# Design review: a minibinder against the response regulator NasT

The starting design is a helical minibinder of 93 residues that lays its third and fourth helices against NasT, a response regulator from Alphaproteobacteria. Every structure and binding outcome here is computed, and none has been measured.

Target sequence: MALRILVAEHDHVTACDLCDTVAEAGYEVEGPHDGITTTIEACQSLRPDLVILDIALSDGMGHELAQRLLDDNVPVILHSERDAVPDVAARFPRATTLAKPCPPADLLGAVSRVLMPA

Starting design: MSAEERFERALRLLERFREQVEGEEGLRLVEALLEVLERGGRSGIRAAPRYIYLLREAAQAAGRPLPPGFAEVLRLFRREYWAVQMEEAEAER

The two are predicted to dock like this:
């Protein structure tokens, strides 16, 4: 059974690229979603194994969504503007934070480390 | 296969894909991407993700499926885009 990754990203070009990277690696993809409401509904419908989350969601709710997912023990990779990475990483120490733009190899490496720590 | 050979193959693929495209907007987008690549060479690939997204949008707006070759265009151009990005990042180190 393939692991399921949810993608929440406001920029449509970036969202498509993230989804394509995840799918090409053999994961099931849920998304993309661009706001907290559809993301939470999707998580409640079928809990993902990991969420890749753009902290700058179009509804401004990215920080709130990140906190809710982490409180619910859902693994989170935060996809953040490079200049914001130190602040975002400090705010969400339980998440993995990656700088935009994130090459496929770096994204998939982070996904693997989160899902399969050994 | 060299990076330039892969890029030339991607160009030929895009030219063949153009022959499949119906609709003014889709054709305009493919021709614009071809022009960017012809003028900028391999470094012009930086523009590809936006044109690929716009092609998806144009097909959706027209209520028409993407042409059969789109999946291959998408895969090859995404691969080349990231290859260029990685090479440039490596050169700046």
């Amino acid at each position: 059974m393939a692991l399921r990754i949810l993608v929440a990203e406001h920029d449509h070009v970036t969202a498509c690229d993230l989804c394509d990277t995840v799918a090409e690696a053999g994961y099931e993809v849920e998304g993309p979603h661009d706001g907290i409401t559809t993301t939470i509904e999707a998580c409640q419908s079928l809990r993902p194994d990991l969420v890749i989350l753009d902290i700058a969601l179009s509804d401004g709710m990215g920080h709130e969504l990140a906190q809710r997912l982490l409180d619910d023990n859902v693994p989170v990779i935060l996809h953040s503007e490079r200049d914001a990475v130190p602040d975002v990483a400090a705010r969400f120490p339980r998440a993995t934070t990656l700088a935009k733009p994130c090459p496929p190899a770096d994204l998939l490496g982070a996904v693997s480390r989160v899902l399969m720590p050994a | 296969m060299s990076a330039e050979e892969r890029f030339e193959r991607a160009l030929r693929l895009l030219e063949r894909f153009r022959e499949q495209v119906e609709g003014e907007e889709g054709l305009r987008l493919v021709e614009a991407l071809l022009e960017v690549l012809e003028r900028g060479g391999r470094s012009g690939i930086r523009a590809a993700p936006r044109y690929i997204y716009l092609l998806r949008e144009a097909a959706q707006a027209a209520g028409r499926p993407l042409p059969p070759g789109f999946a291959e265009v998408l895969r090859l151009f995404r691969r080349e885009y990231w290859a260029v990005q990685m090479e440039e990042a490596e050169a700046e180190r």

On binder helix 3, Tyr53 rests against target His12, Val13 and Cys16, while Arg56 pairs with target Asp20. On helix 4, Arg78 faces the target's acidic Asp17, Asp20 and Glu24. Trp82 lies between target Asp17 and Cys102, Pro103 and Pro104, and Met86 also meets target Pro103.

Each design is made from the best so far, called the reference, and compared with it. Residues belong to the binder unless marked as the target's.

## R78D

Arg78 forms salt bridges with target Asp17, Asp20 and Glu24 and hydrogen bonds to target Thr21. With aspartate there, predicted binding is much weaker. No reliable pose emerges, probably because the acidic patch repels another carboxylate.

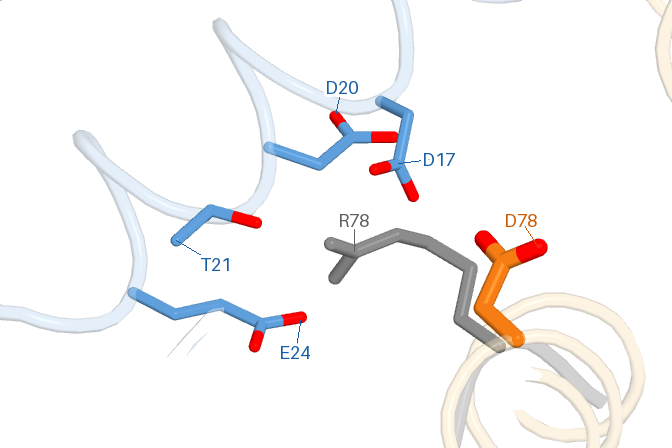
R78D overlaid on the reference pose, with the old side chain gray, the new one orange and target Asp17, Asp20, Thr21 and Glu24 blue. Dashes in these pictures mark polar contacts in a single prediction; the text goes by what most predictions agree on, which may be fewer bonds.

## Y53L and R78Y

Leucine replaces Tyr53, which covers target His12, Val13 and Cys16, and tyrosine replaces the salt-bridging Arg78. Predicted affinity falls sharply, and the binder's placement is uncertain. Losing the positive charge is a plausible cause, though either mutation could contribute.

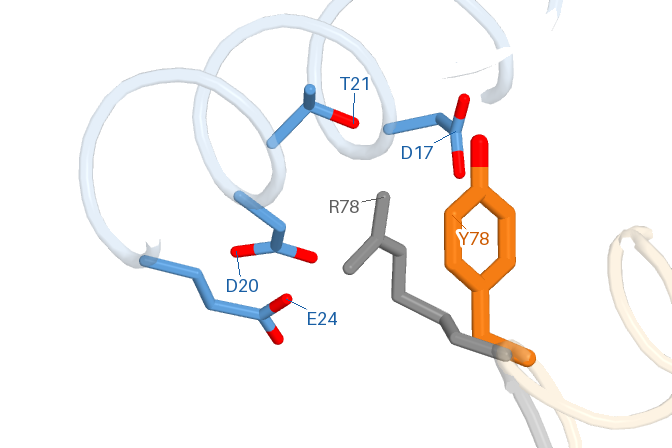
R78Y on the reference pose, beside target Asp17, Asp20, Thr21 and Glu24.

## R78N and W82Y

Arg78 becomes asparagine at the acidic patch, and Trp82, which hydrogen bonds to target Asp17, becomes tyrosine. The pair is predicted to be very damaging. No dependable complex results; both replacements can donate hydrogen bonds but may lack the necessary reach.

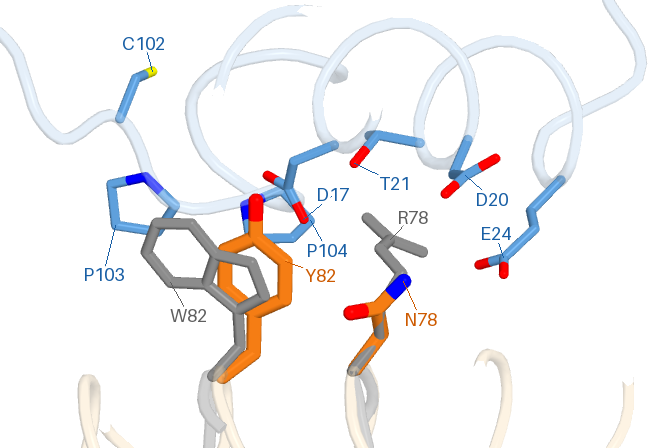
W82Y and R78N on the reference pose, with target Asp17, Glu24 and Pro103 among their neighbours.

## R79E and W82L

Arg79, which has no lasting target contact, becomes glutamate, while leucine replaces Trp82 against target Pro103 and Pro104. Predicted binding is far weaker, with no convincing pose. Leucine lacks the indole's hydrogen bond donor, and extra negative charge may also disfavor this acidic surface.

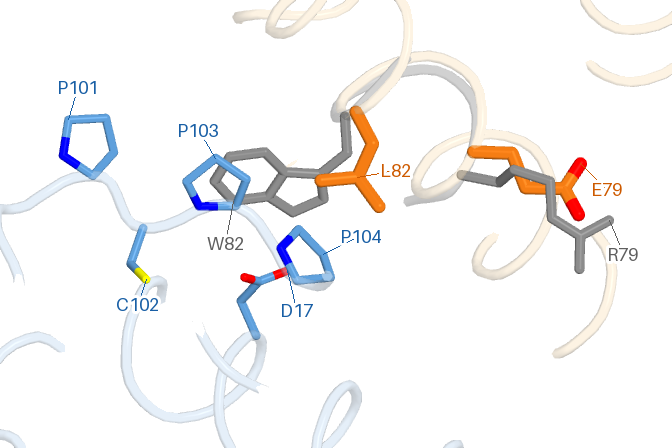
W82L and R79E on the reference pose, near target Asp17 and Pro101 to Pro104.

## Y53M and W82F

Methionine replaces Tyr53 over target Val13 and Cys16, and phenylalanine replaces Trp82 beside target Asp17. Together they are predicted to diminish binding greatly. The interface is unresolved, hinting that an aromatic ring alone is insufficient at position 82, although Y53M may share the blame.

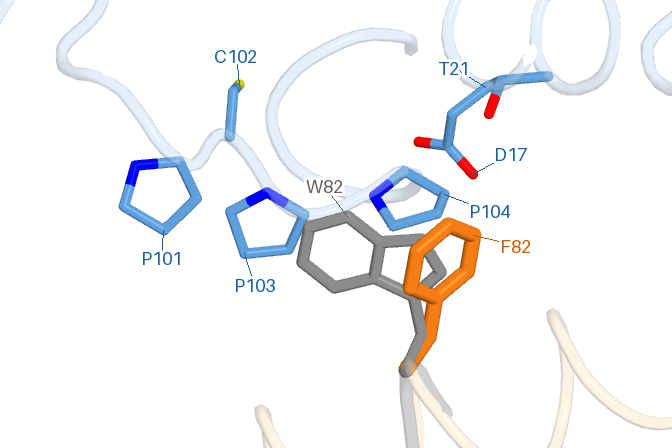
W82F on the reference pose, near target Asp17, Thr21 and Pro101 to Pro104.

## Y53Q and L74K

Tyr53, lying on target His12, Val13 and Cys16, becomes glutamine; Leu74, which grazes target Asp20, becomes lysine. Predicted affinity falls steeply, leaving no trustworthy pose. Any attraction between lysine and the target's acids seems unable to offset the lost nonpolar surface.

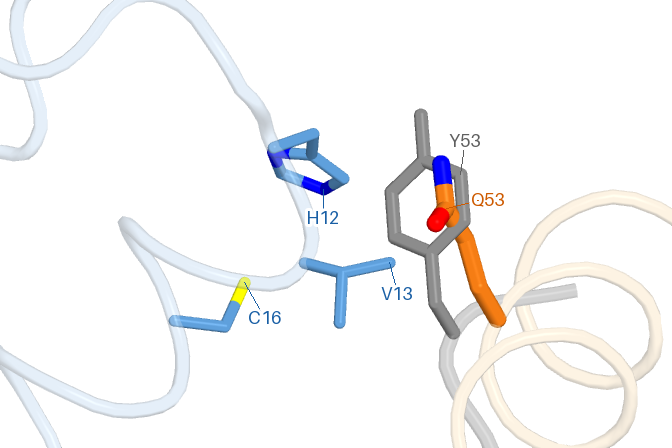
Y53Q beside target His12, Val13 and Cys16.

## R46E

Arg46 on helix 3 makes no persistent target contact. Reversing its charge is predicted to boost binding, and this design becomes the reference. Glu46 has no stable contact either, but Glu57 gains a hydrogen bond to target His12, while Tyr53 leaves that histidine and Arg78 releases target Asp20. These shifts do not clearly explain the gain.

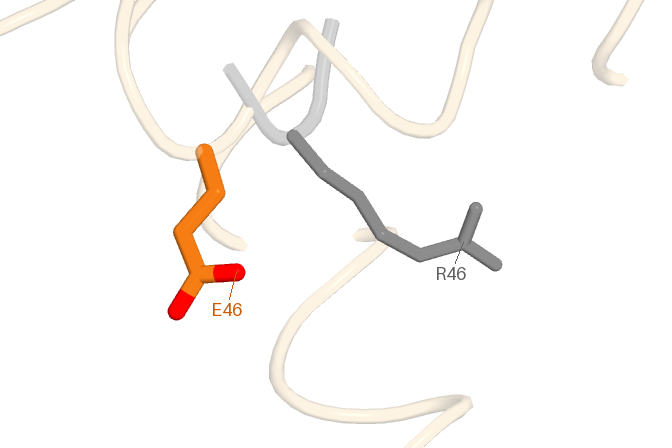
R46E, with no target residue near enough to draw.

## W82Q

Glutamine replaces Trp82, which bonds to target Asp17 and now spans target Pro101 to Pro104. This single mutation is predicted to be severely damaging. The binder cannot be placed reliably, suggesting that a hydrogen bond donor without the broad indole is not enough.

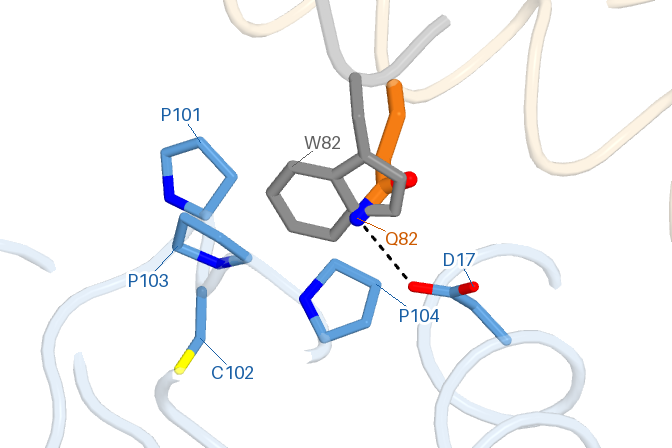
W82Q beside target Asp17 and Pro101 to Pro104.

## Y53H and L74Y

Histidine takes the place of Tyr53 on target Val13 and Cys16, and tyrosine that of Leu74 at the edge of target Asp20. Predicted binding is much weaker, and the pose is uncertain. A smaller, more polar ring at 53 or crowding at 74 could be responsible.

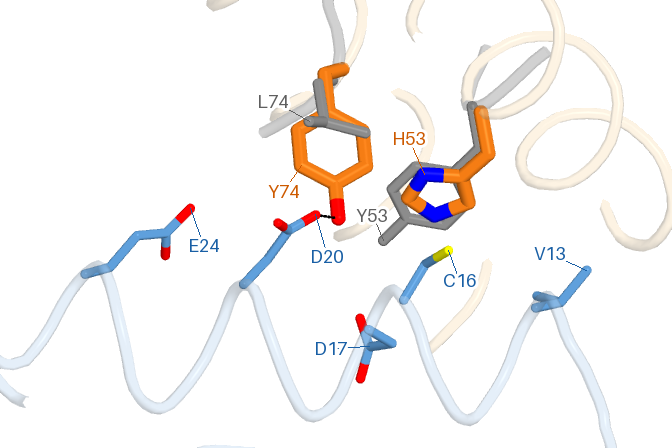
Y53H and L74Y near target Val13, Cys16, Asp17, Asp20 and Glu24.

## P49M and R78Q

Pro49, just brushing target Val13, becomes methionine; Arg78, paired with target Asp17 and Glu24, becomes glutamine. There is a large fall in predicted affinity, with no credible pose. Glutamine cannot form salt bridges, a likely reason given the earlier losses at position 78.

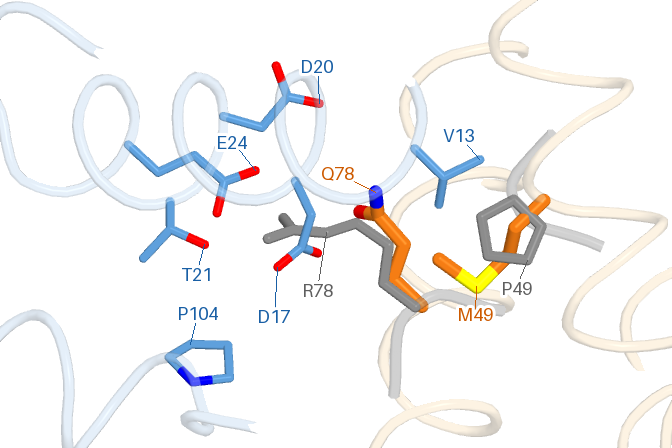
R78Q and P49M on the reference pose, with target residues including Val13, Asp17 and Glu24.

## E57G and W82R

Glycine replaces Glu57, which hydrogen bonds to target His12, and arginine replaces Trp82 against the target's prolines. The combination is predicted to diminish binding drastically. No clear arrangement emerges: arginine probably fits the proline surface poorly, and glycine may loosen helix 3.

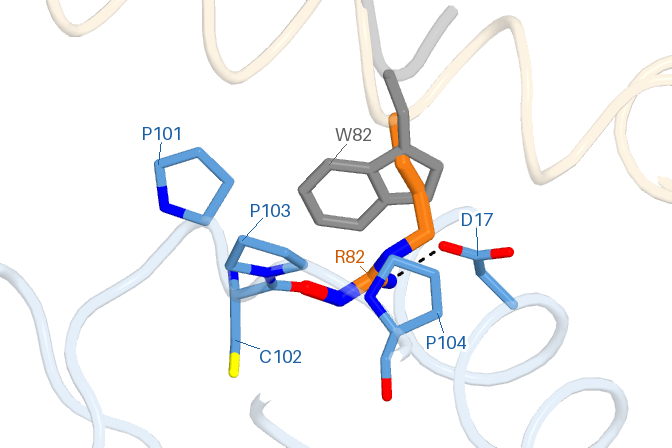
W82R beside target Asp17 and Pro101 to Pro104.

## P49L and R50H

Pro49 skims target Val13 and Arg50 rests against it; they become leucine and histidine. Predicted binding is much stronger, and both mutations enter the reference. Leu49 now packs against target Val13, while His50 contacts and hydrogen bonds to target His12. Glu46 also reaches the valine, though it comes close to the like-charged target Asp11. Better nonpolar coverage and a more regular helix without proline may both help, but neither mutation is tested alone.

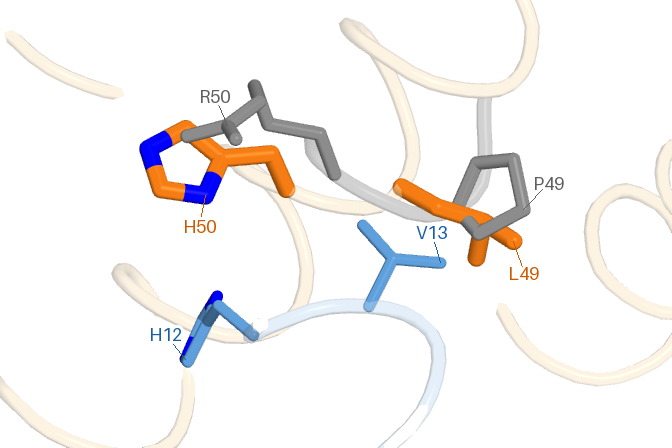
R50H and P49L against target His12 and Val13.

## L54M and L74A

Leu54, against target His12, becomes methionine, and Leu74, marginally touching target Asp20, becomes alanine. Predicted affinity falls a long way. Met54 scarcely reaches the histidine, and Ala74 keeps no regular target contact. These small losses hardly explain the drop, so the leucines may also support the binder's own packing.

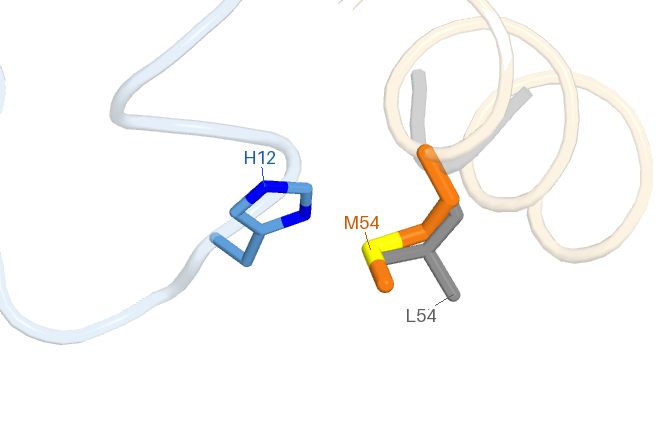
L54M beside target His12.

## L33A and Y81W

Leu33 on helix 2, with no sustained target contact, becomes alanine; Tyr81, against target Val13, becomes tryptophan. The pair is predicted to be advantageous and is carried forward. Trp81 covers target Asp17 as well as Val13, while Ala33 stays out of the interface. The larger ring is a plausible explanation, though its effect is not isolated.

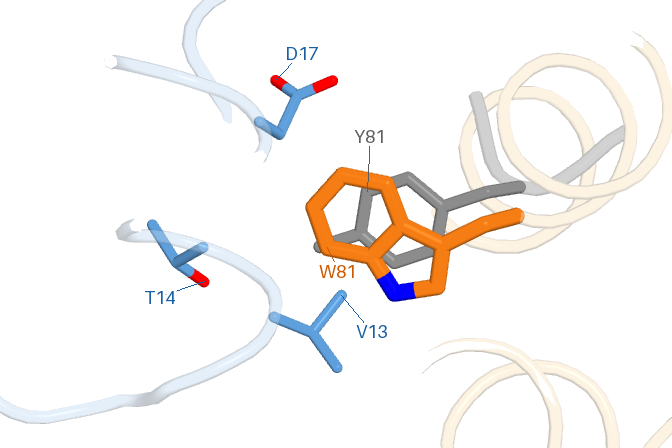
Y81W near target Val13, Thr14 and Asp17.

## L49V and Y53M

Valine replaces Leu49 on target Val13, and methionine replaces Tyr53 on target His12, Val13 and Cys16. Predicted binding is weaker. Val49 hardly reaches target Val13, Met53 exchanges target His12 for Asp17, and Leu54 also loses that histidine. His50 gains contact with target Val13, but helix 3 probably fits less snugly overall.

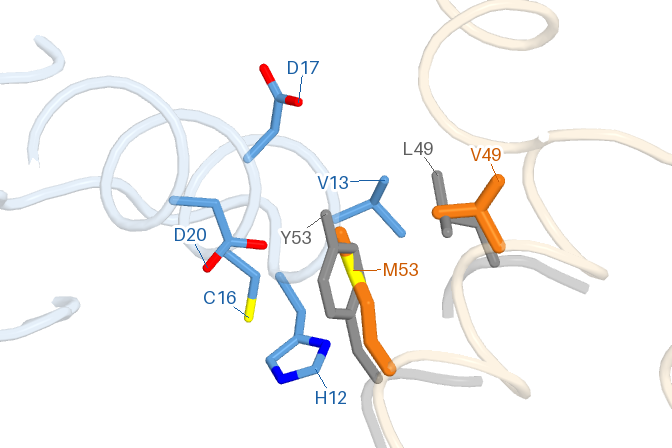
Y53M and L49V near target His12, Val13, Cys16, Asp17 and Asp20.

## H50L

His50, which touches and hydrogen bonds to target His12, becomes leucine. The mutation is predicted to be tolerated, with little change, and the reference keeps histidine. Leu50 lies against target His12 and Val13, while Leu54 loses its contact with the former. Added nonpolar contact may compensate for the missing hydrogen bond.

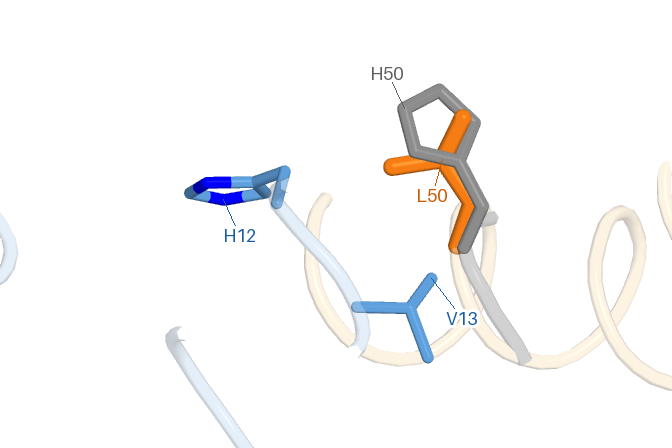
H50L against target His12 and Val13.

## L49R and W81Y

Leu49 on target Val13 becomes arginine, and Trp81, over target Val13 and Asp17, returns to tyrosine. This is predicted to diminish binding greatly. Arg49 forms a salt bridge with target Asp17 and Tyr53 bonds to target Asp20, but Tyr81 and Glu46 disengage and His50 loses its hydrogen bond. The new polar contacts apparently cannot replace the packing around target Val13, even with His50 now touching it.

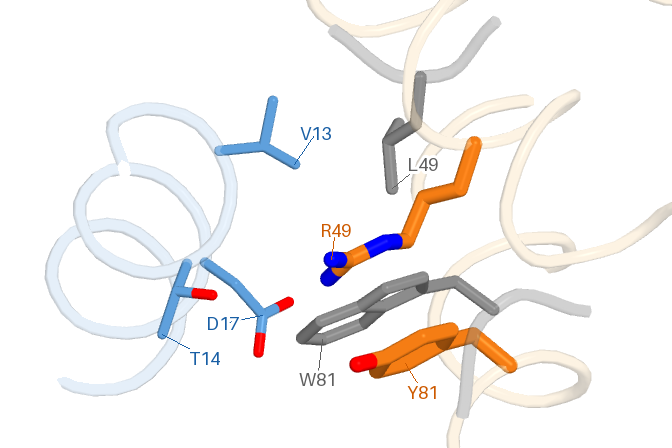
W81Y and L49R near target Val13, Thr14 and Asp17.

## Y53S and R56K

Serine replaces Tyr53 across target His12, Val13 and Cys16, and lysine replaces Arg56, the partner of target Asp20. Predicted affinity falls. Lys56 preserves the salt bridge, whereas Ser53 reaches only target Cys16, making the missing ring the likelier cause.

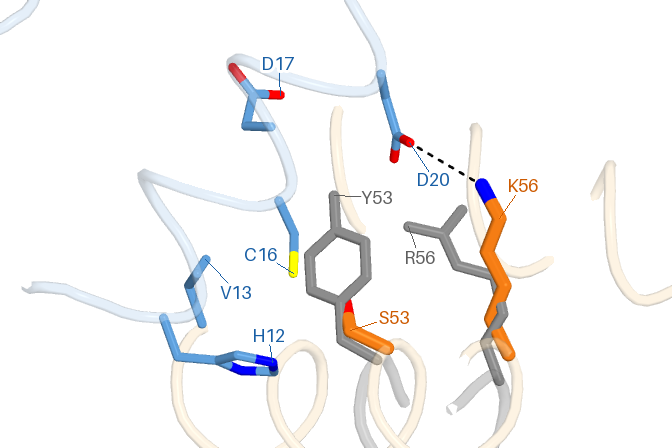
Y53S and R56K near target His12, Val13, Cys16, Asp17 and Asp20.

## R78T and Q85Y

Arg78, engaging target Asp17, Asp20, Thr21 and Glu24, becomes threonine; Gln85, against target Pro101, becomes tyrosine. Predicted binding is far weaker, without a reliable pose. Short, neutral threonine presumably cannot bridge the acids, and the bulk of Tyr85 may add to the loss.

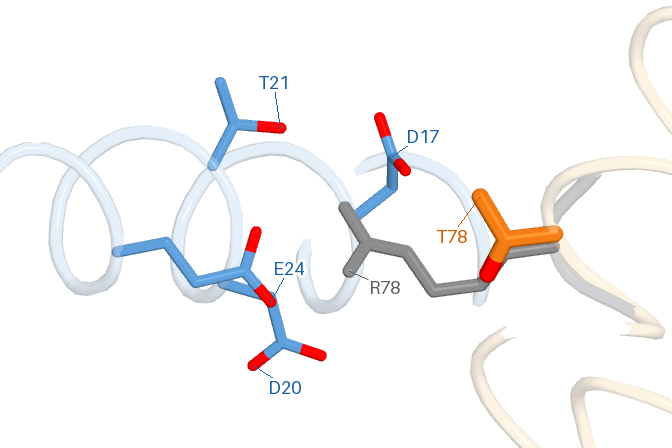
R78T on the reference pose, beside target Asp17, Asp20, Thr21 and Glu24.

## The final design: L33A, R46E, P49L, R50H and Y81W

The best design overall is the reference that results from adding L33A and Y81W. Its predicted binding is much stronger than that of the starting design, and its interface is modelled with confidence.

Final sequence: MSAEERFERALRLLERFREQVEGEEGLRLVEAALEVLERGGRSGIEAALHYIYLLREAAQAAGRPLPPGFAEVLRLFRREWWAVQMEEAEAER

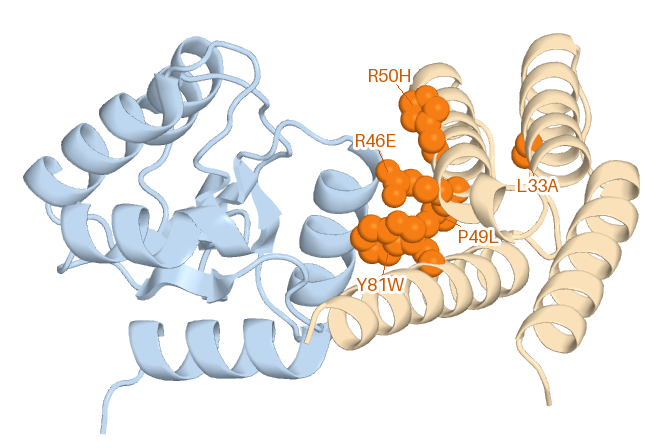
The final complex, with the target pale blue, the binder pale orange and side chains that differ from the start as orange spheres.

## What NasT wants from a binder

On helix 4, the predictions favor a long, positive arginine at 78 to bridge target Asp17 and Glu24, and tryptophan at 82 to bond to target Asp17 while covering Pro101 to Pro104. Every design replacing either, including a single mutation at each, has much weaker predicted binding. Gln85, Met86 and Ala89 extend the contact along the target's prolines.

Around target His12, Val13 and Cys16, the predictions favor substantial nonpolar or aromatic side chains: Leu49, Tyr53, Leu54 and Trp81, though this evidence comes from paired mutations. Position 50 accepts histidine or leucine. Arg56 and Glu57 supply polar partners for target Asp20 and His12, and glutamate is preferred to arginine at 46 for unclear reasons.

The predictions disfavor acidic or neutral residues at 78, substitutes for the indole at 82, smaller side chains at 53, and trading coverage of target Val13 for a salt bridge. Leu74 also deserves caution: despite its slight contact, every design that changes it alongside another residue has much lower predicted affinity.